The starting design is a 122-residue nanobody, modelled against a 2'-5' RNA ligase family protein from Burkholderiales.

Target: MQTLYTLAYPFLAPDDAARIEAIRQAYDPRHRTVPPHFTLVFGCSAVPNSAYTTHVRGVCRAMPPLRFVCRRAMPWFEREGLAYLFLVPDEGYGDLCRLHDALNGGVLAPHLRRDIPFVPHITIGAGPDRRAVRDWSREVNRRPLEIAGSVAALTIATAKADGVSDLVRLPLAGSDSVARLRP

Starting binder: QVQLQESGGGSVQAGGSLTLSCAASGYTKSIYMDGWFRQAPGKENEGVAAIVVGDGSTTYADSVKGRFTISRDNAKDTVYLRMNSLKPEDTAIYYCASIEYPGFGRRDYYYWGQGTQVTVSS

All structures here are computer predictions, and every outcome is calculated from the modelled interface rather than measured. Numbering is sequential along each chain, not by an antibody scheme.

The binder's CDR3 loop spreads across the site: its Tyr101 and Pro102 meet target Tyr5, while its Asp108 and Tyr110 hydrogen-bond to target Tyr84. CDR1 and CDR2 lie against target Pro29 and Arg30, and the framework rests around target Glu80 and Asp129. This design is the first baseline, and each round mutates the baseline of the moment.

Round 1 changes binder serine 30 to alanine in CDR1, where the serine grazes target Tyr5 and Ala159. True or false: the variant is predicted to bind less tightly than the baseline?

Result: True. Ala30 settles against target Ala159 and Lys160, and other contacts form, while binder Phe37 leaves target Leu82. The contacts do not clearly explain the decline.

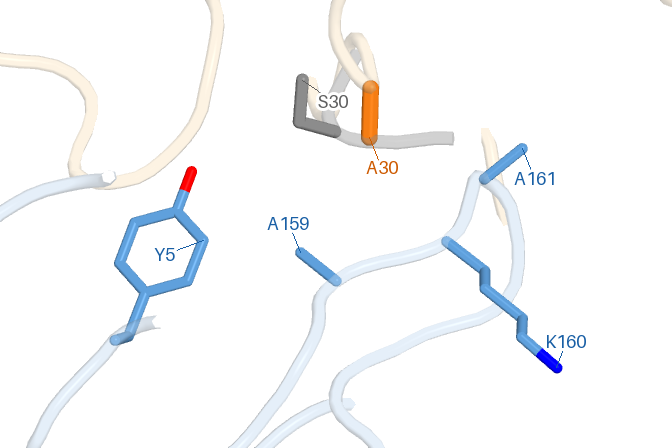
Serine 30 to alanine near target Tyr5, Ala159 and Lys160, with the old side chain gray, the new one orange and target residues blue. Each close-up shows one of several predicted models, with close polar atoms joined by dashes; only those that persist from model to model count as bonds in the text.

Round 2 changes binder tyrosine 110 to lysine. The tyrosine rests on target Gly81 and hydrogen-bonds to the target's Tyr84 and Leu82 backbone. Does this help or harm binding?

Result: It is predicted to harm it greatly. No reliable pose emerges, suggesting that a flexible, charged chain cannot replace the ring and its hydroxyl.

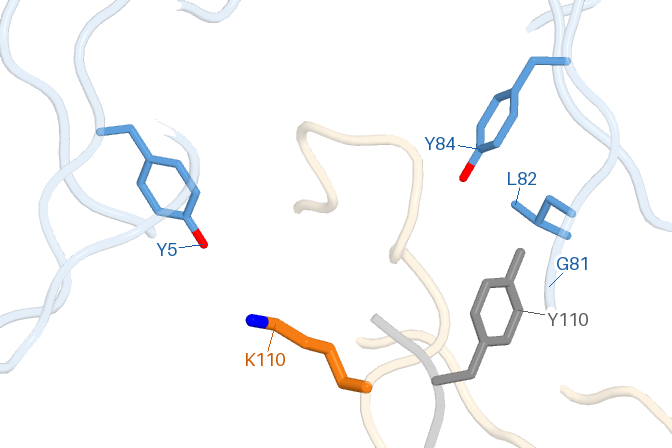
Tyrosine 110 to lysine beside target Gly81, Leu82 and Tyr84.

Round 3 changes binder alanine 50 to glycine in CDR2. The alanine just brushes target Leu82. Would this hurt how the binder sticks?

Result: Yes, it is predicted to hurt badly. The binder can no longer be placed with confidence. So faint a contact hardly explains that; the methyl group may support the nanobody's own structure.

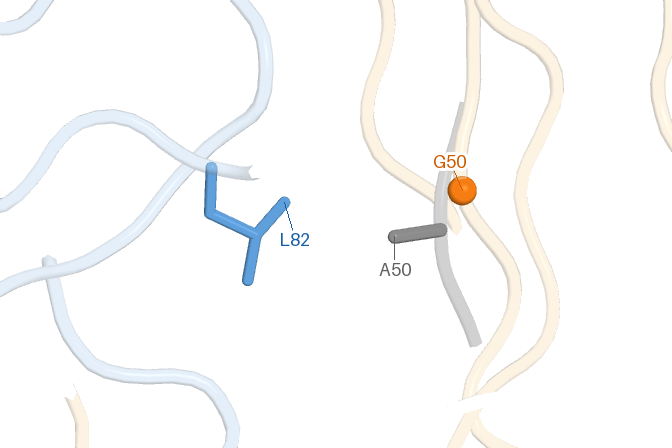
Alanine 50 to glycine beside target Leu82.

Round 4 changes binder tyrosine 101 to tryptophan and phenylalanine 104 to valine. The tyrosine contacts target Tyr5 and Val164, the phenylalanine target Phe42. What is the likely effect?

Result: A predicted gain in binding, and both mutations enter the baseline. Trp101 keeps the tyrosine's partners and adds target Thr33, Ala159 and Lys160, hydrogen-bonding to that lysine's backbone. Val104 meets target Arg113, and binder Lys29 and Val53 engage target Ala161. The larger ring plausibly fills its site better, though neither mutation is tested alone.

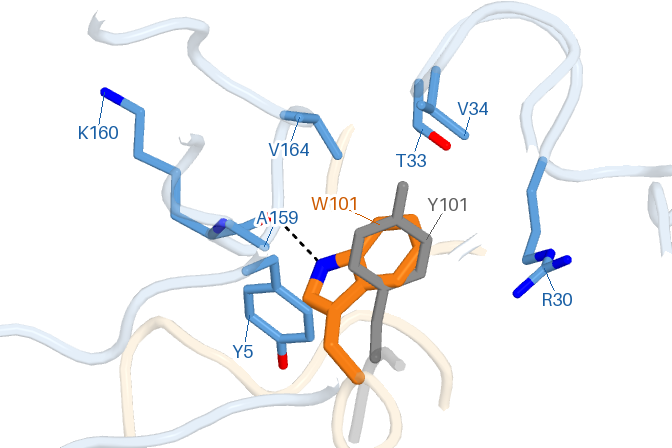
Tyrosine 101 to tryptophan among target Tyr5, Thr33, Ala159, Lys160 and Val164.

Round 5 changes binder valine 53 to leucine in CDR2, where the valine leans on target Ala161. How is the bound state affected?

Result: It is strongly destabilised in the model. Leu53 finds no lasting partner, and several CDR3 contacts disappear. The longer side chain may fit poorly and shift the neighbouring loops.

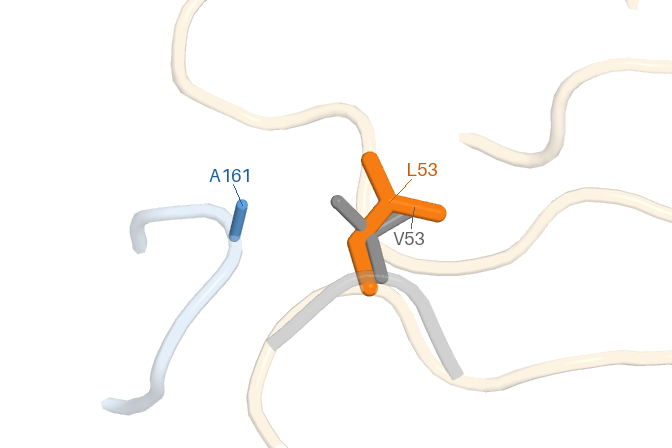
Valine 53 to leucine beside target Ala161.

Round 6 changes binder aspartate 108 to serine in CDR3. The aspartate hydrogen-bonds to target Tyr84. Gain, loss or wash?

Result: A predicted gain, carried into the baseline. Ser108 only skims target Glu78 and Tyr84, but binder Arg106 trades a hydrogen bond to the target backbone at Pro117 for bonds at Arg113 and Ile116. Removing a negative charge near target Glu78 probably eases repulsion.

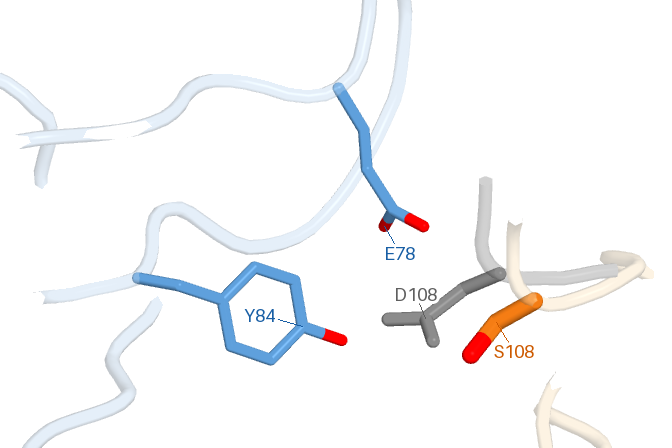
Aspartate 108 to serine beside target Glu78 and Tyr84.

Round 7 changes binder tyrosine 32 to isoleucine in CDR1 and valine 104 to phenylalanine in CDR3. The tyrosine lies against target Arg30 and hydrogen-bonds to it; the valine now grazes target Gly43, His111 and Arg113. True or false: predicted binding weakens?

Result: True. Phe104 presses against target Cys44 and His111, while Ile32 still touches target Arg30 without the hydrogen bond. That loss may outweigh the added packing, but the two effects cannot be separated.

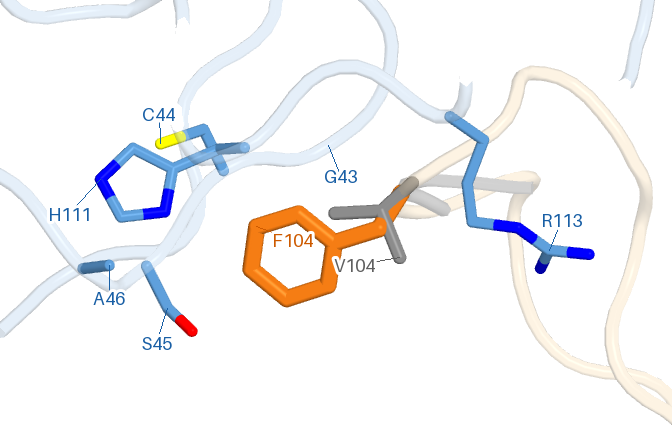
Valine 104 to phenylalanine near target Gly43, Cys44, His111 and Arg113.

Round 8 changes binder aspartate 55 to glutamate in CDR2. The aspartate forms a salt bridge with target Arg32. Does this help or harm?

Result: It harms predicted binding. Glu55 keeps the bridge, but binder Gly54 loses its backbone hydrogen bond with target Ala161. Accommodating the extra methylene may displace the loop.

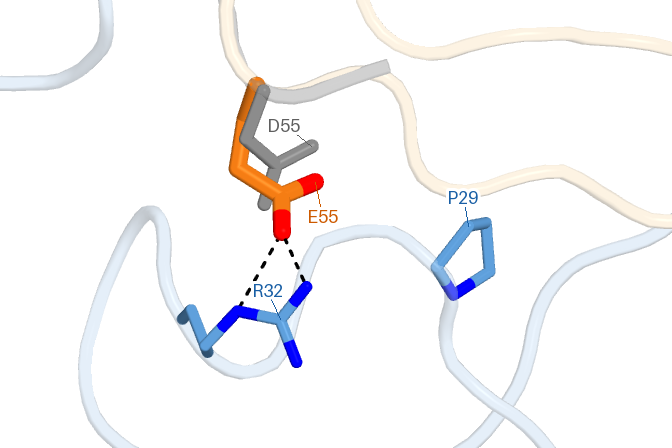
Aspartate 55 to glutamate near target Pro29 and Arg32.

Round 9 changes binder aspartate 55 to serine and tyrosine 110 to glycine. The aspartate pairs with target Arg32, and the tyrosine engages target Glu78, Gly81 and Leu82. Would this hurt the binder's hold?

Result: Yes, severely, by prediction, leaving no dependable pose. Losing the ring is a plausible cause given round 2, though removing the salt bridge may contribute.

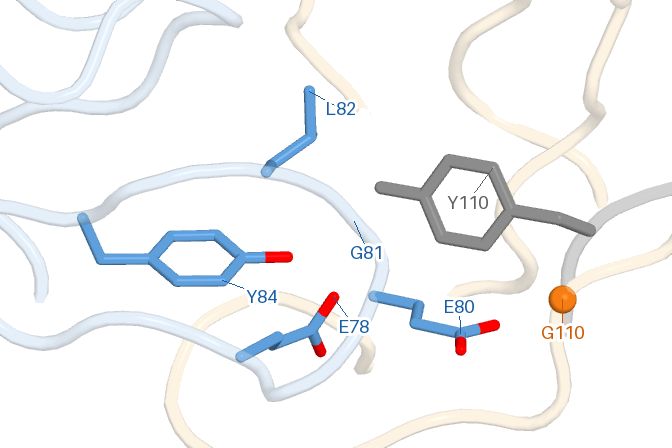
Tyrosine 110 to glycine near target Glu78, Gly81, Leu82 and Tyr84.

Round 10 changes binder isoleucine 99 to leucine in CDR3. The isoleucine sits against target Leu82. What effect is likely?

Result: A loss in computed binding. Leu99 makes only glancing contact with target Leu82 and Tyr84, and binder Tyr32 and Arg106 lose hydrogen bonds. The two side chains are isomers, so the position of the branch seems to matter.

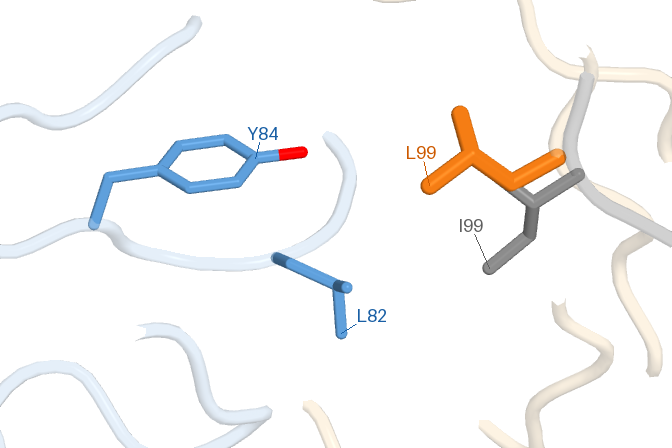
Isoleucine 99 to leucine beside target Leu82 and Tyr84.

Round 11 changes binder serine 108 to tyrosine. The serine lightly touches target Glu78 and Tyr84. What happens to the bound state?

Result: It is predicted to be much less stable. Tyr108 holds no steady contact, and binder Arg106 and Tyr110 lose hydrogen bonds. The long, rigid side chain may push CDR3 out of position.

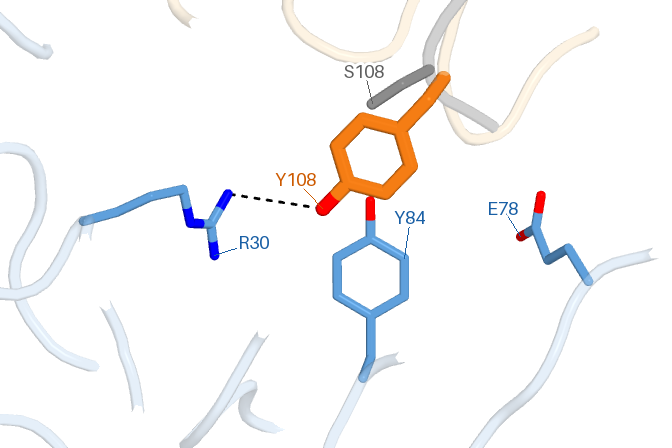
Serine 108 to tyrosine near target Arg30, Glu78 and Tyr84.

Round 12 changes binder alanine 50 to glycine, this time on the current baseline. The alanine still only brushes target Leu82. A quick check: gain, loss or wash?

Result: A large predicted loss, again without a trustworthy pose. The repeat is consistent with a structural role for the alanine.

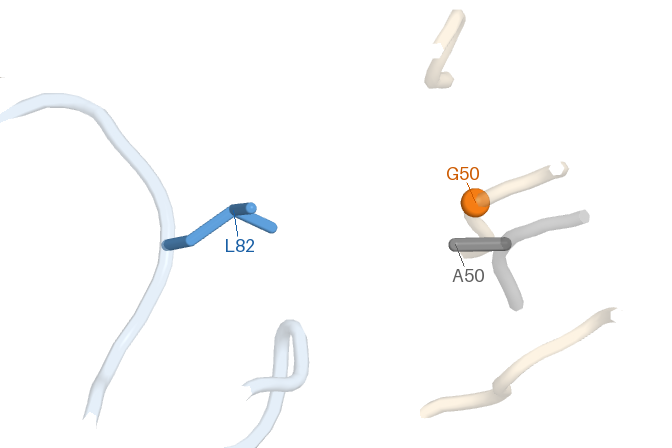
Alanine 50 to glycine next to target Leu82.

Round 13 changes binder proline 102 to serine and arginine 106 to methionine, both in CDR3. The proline contacts target Tyr5, Phe42 and Gly43. The arginine lies along target Phe42, Ile116 and Phe118, hydrogen-bonding to target His100 and nearby backbone. True or false: the variant is expected to bind less tightly?

Result: True. Ser102 scarcely reaches target Phe42, and Met106 moves to target Val119 and His121. Both positions lose their hydrogen bonds, so proline's rigidity, arginine's polar tip or both may be missed.

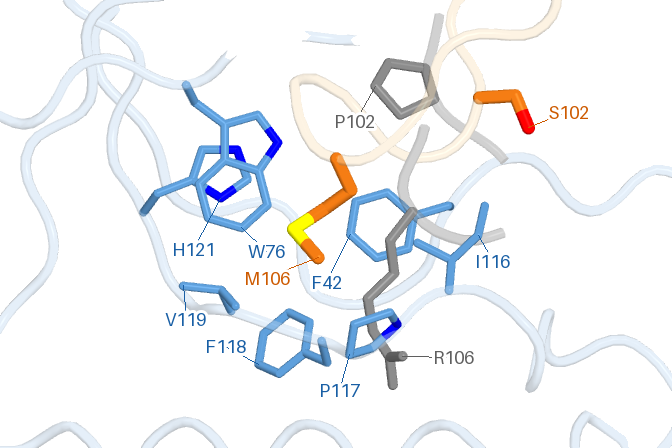
Proline 102 to serine and arginine 106 to methionine near target Phe42, Phe118, Val119 and His121, with the old binder laid onto the new pose.

Round 14 changes binder valine 104 to glutamine. The valine sits at the fringe of target Gly43, His111 and Arg113. Plainly, does this help or harm?

Result: It helps predicted binding and joins the baseline. Gln104 lies against target Cys44 and His111, and its backbone hydrogen-bonds to that of target Gly43. A longer side chain without valine's early branch probably reaches farther and lets the backbone settle.

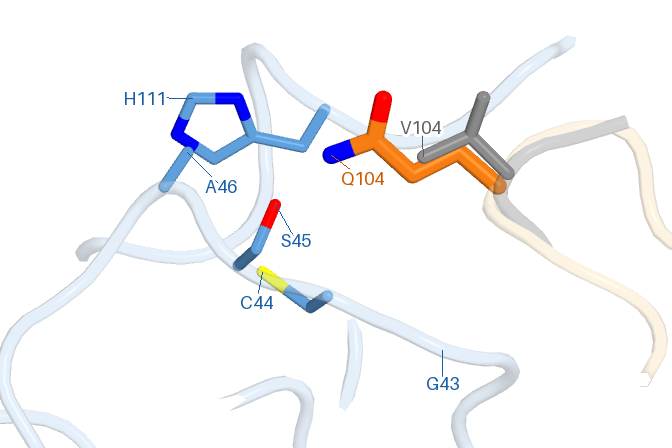
Valine 104 to glutamine near target Gly43, Cys44 and His111.

Round 15 changes binder glycine 54 to serine in CDR2. The glycine shares a backbone hydrogen bond with target Ala161. Would this hurt binding?

Result: No, little effect is predicted, and the baseline stays. Ser54 touches target Asp162, perhaps offsetting the loss of that bond and of binder Val53's contact with target Ala161.

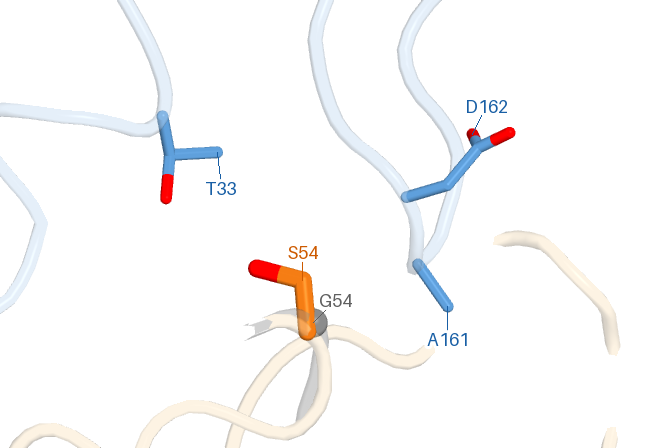
Glycine 54 to serine near target Thr33, Ala161 and Asp162.

Round 16 changes binder serine 108 to histidine. The serine now makes a backbone hydrogen bond to target Glu78. How would you characterise the impact on the bound state?

Result: Its predicted stability is about the same, so serine stays. His108 keeps that bond and adds packing and hydrogen bonds with target Glu78 and Tyr84. The cost of burying a polar ring may cancel those gains.

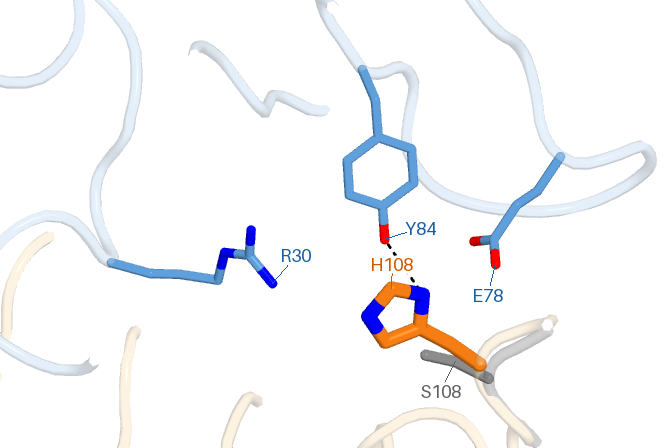
Serine 108 to histidine near target Arg30, Glu78 and Tyr84.

The best design comes from round 14, carrying tyrosine 101 to tryptophan, phenylalanine 104 to glutamine and aspartate 108 to serine. Its interface is modelled with confidence, and it is predicted to bind far better than the start.

Final binder: QVQLQESGGGSVQAGGSLTLSCAASGYTKSIYMDGWFRQAPGKENEGVAAIVVGDGSTTYADSVKGRFTISRDNAKDTVYLRMNSLKPEDTAIYYCASIEWPGQGRRSYYYWGQGTQVTVSS

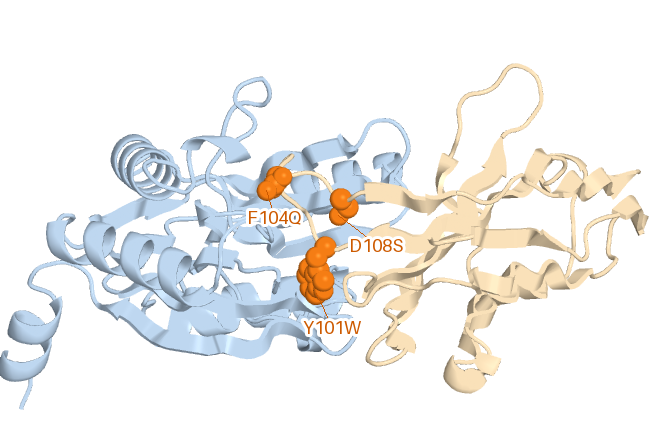
The final complex, target pale blue and binder pale orange, with side chains that differ from the start as orange spheres.

Against this target, the predictions favor an interface led by CDR3. Binder position 101 appears to suit a broad aromatic ring against target Thr33, Ala159, Lys160 and Val164. Position 104 suits glutamine beside target Cys44 and His111, and position 108 suits serine or histidine near target Glu78. The predictions also favor keeping binder Tyr110 and Ile99 around target Leu82, compact binder Val53 against target Ala161, and the binder's Ala50 and short, acidic Asp55. Binder Tyr32, Pro102 and Arg106 look worth preserving for their hydrogen bonds, though each is changed only in a pair.

They disfavor aspartate or tyrosine at binder position 108, glycine at 50, alanine at 30 and losing the ring at 110. Even conservative swaps at 53, 55 and 99 weaken predicted binding, and added contacts alone do not ensure an improvement.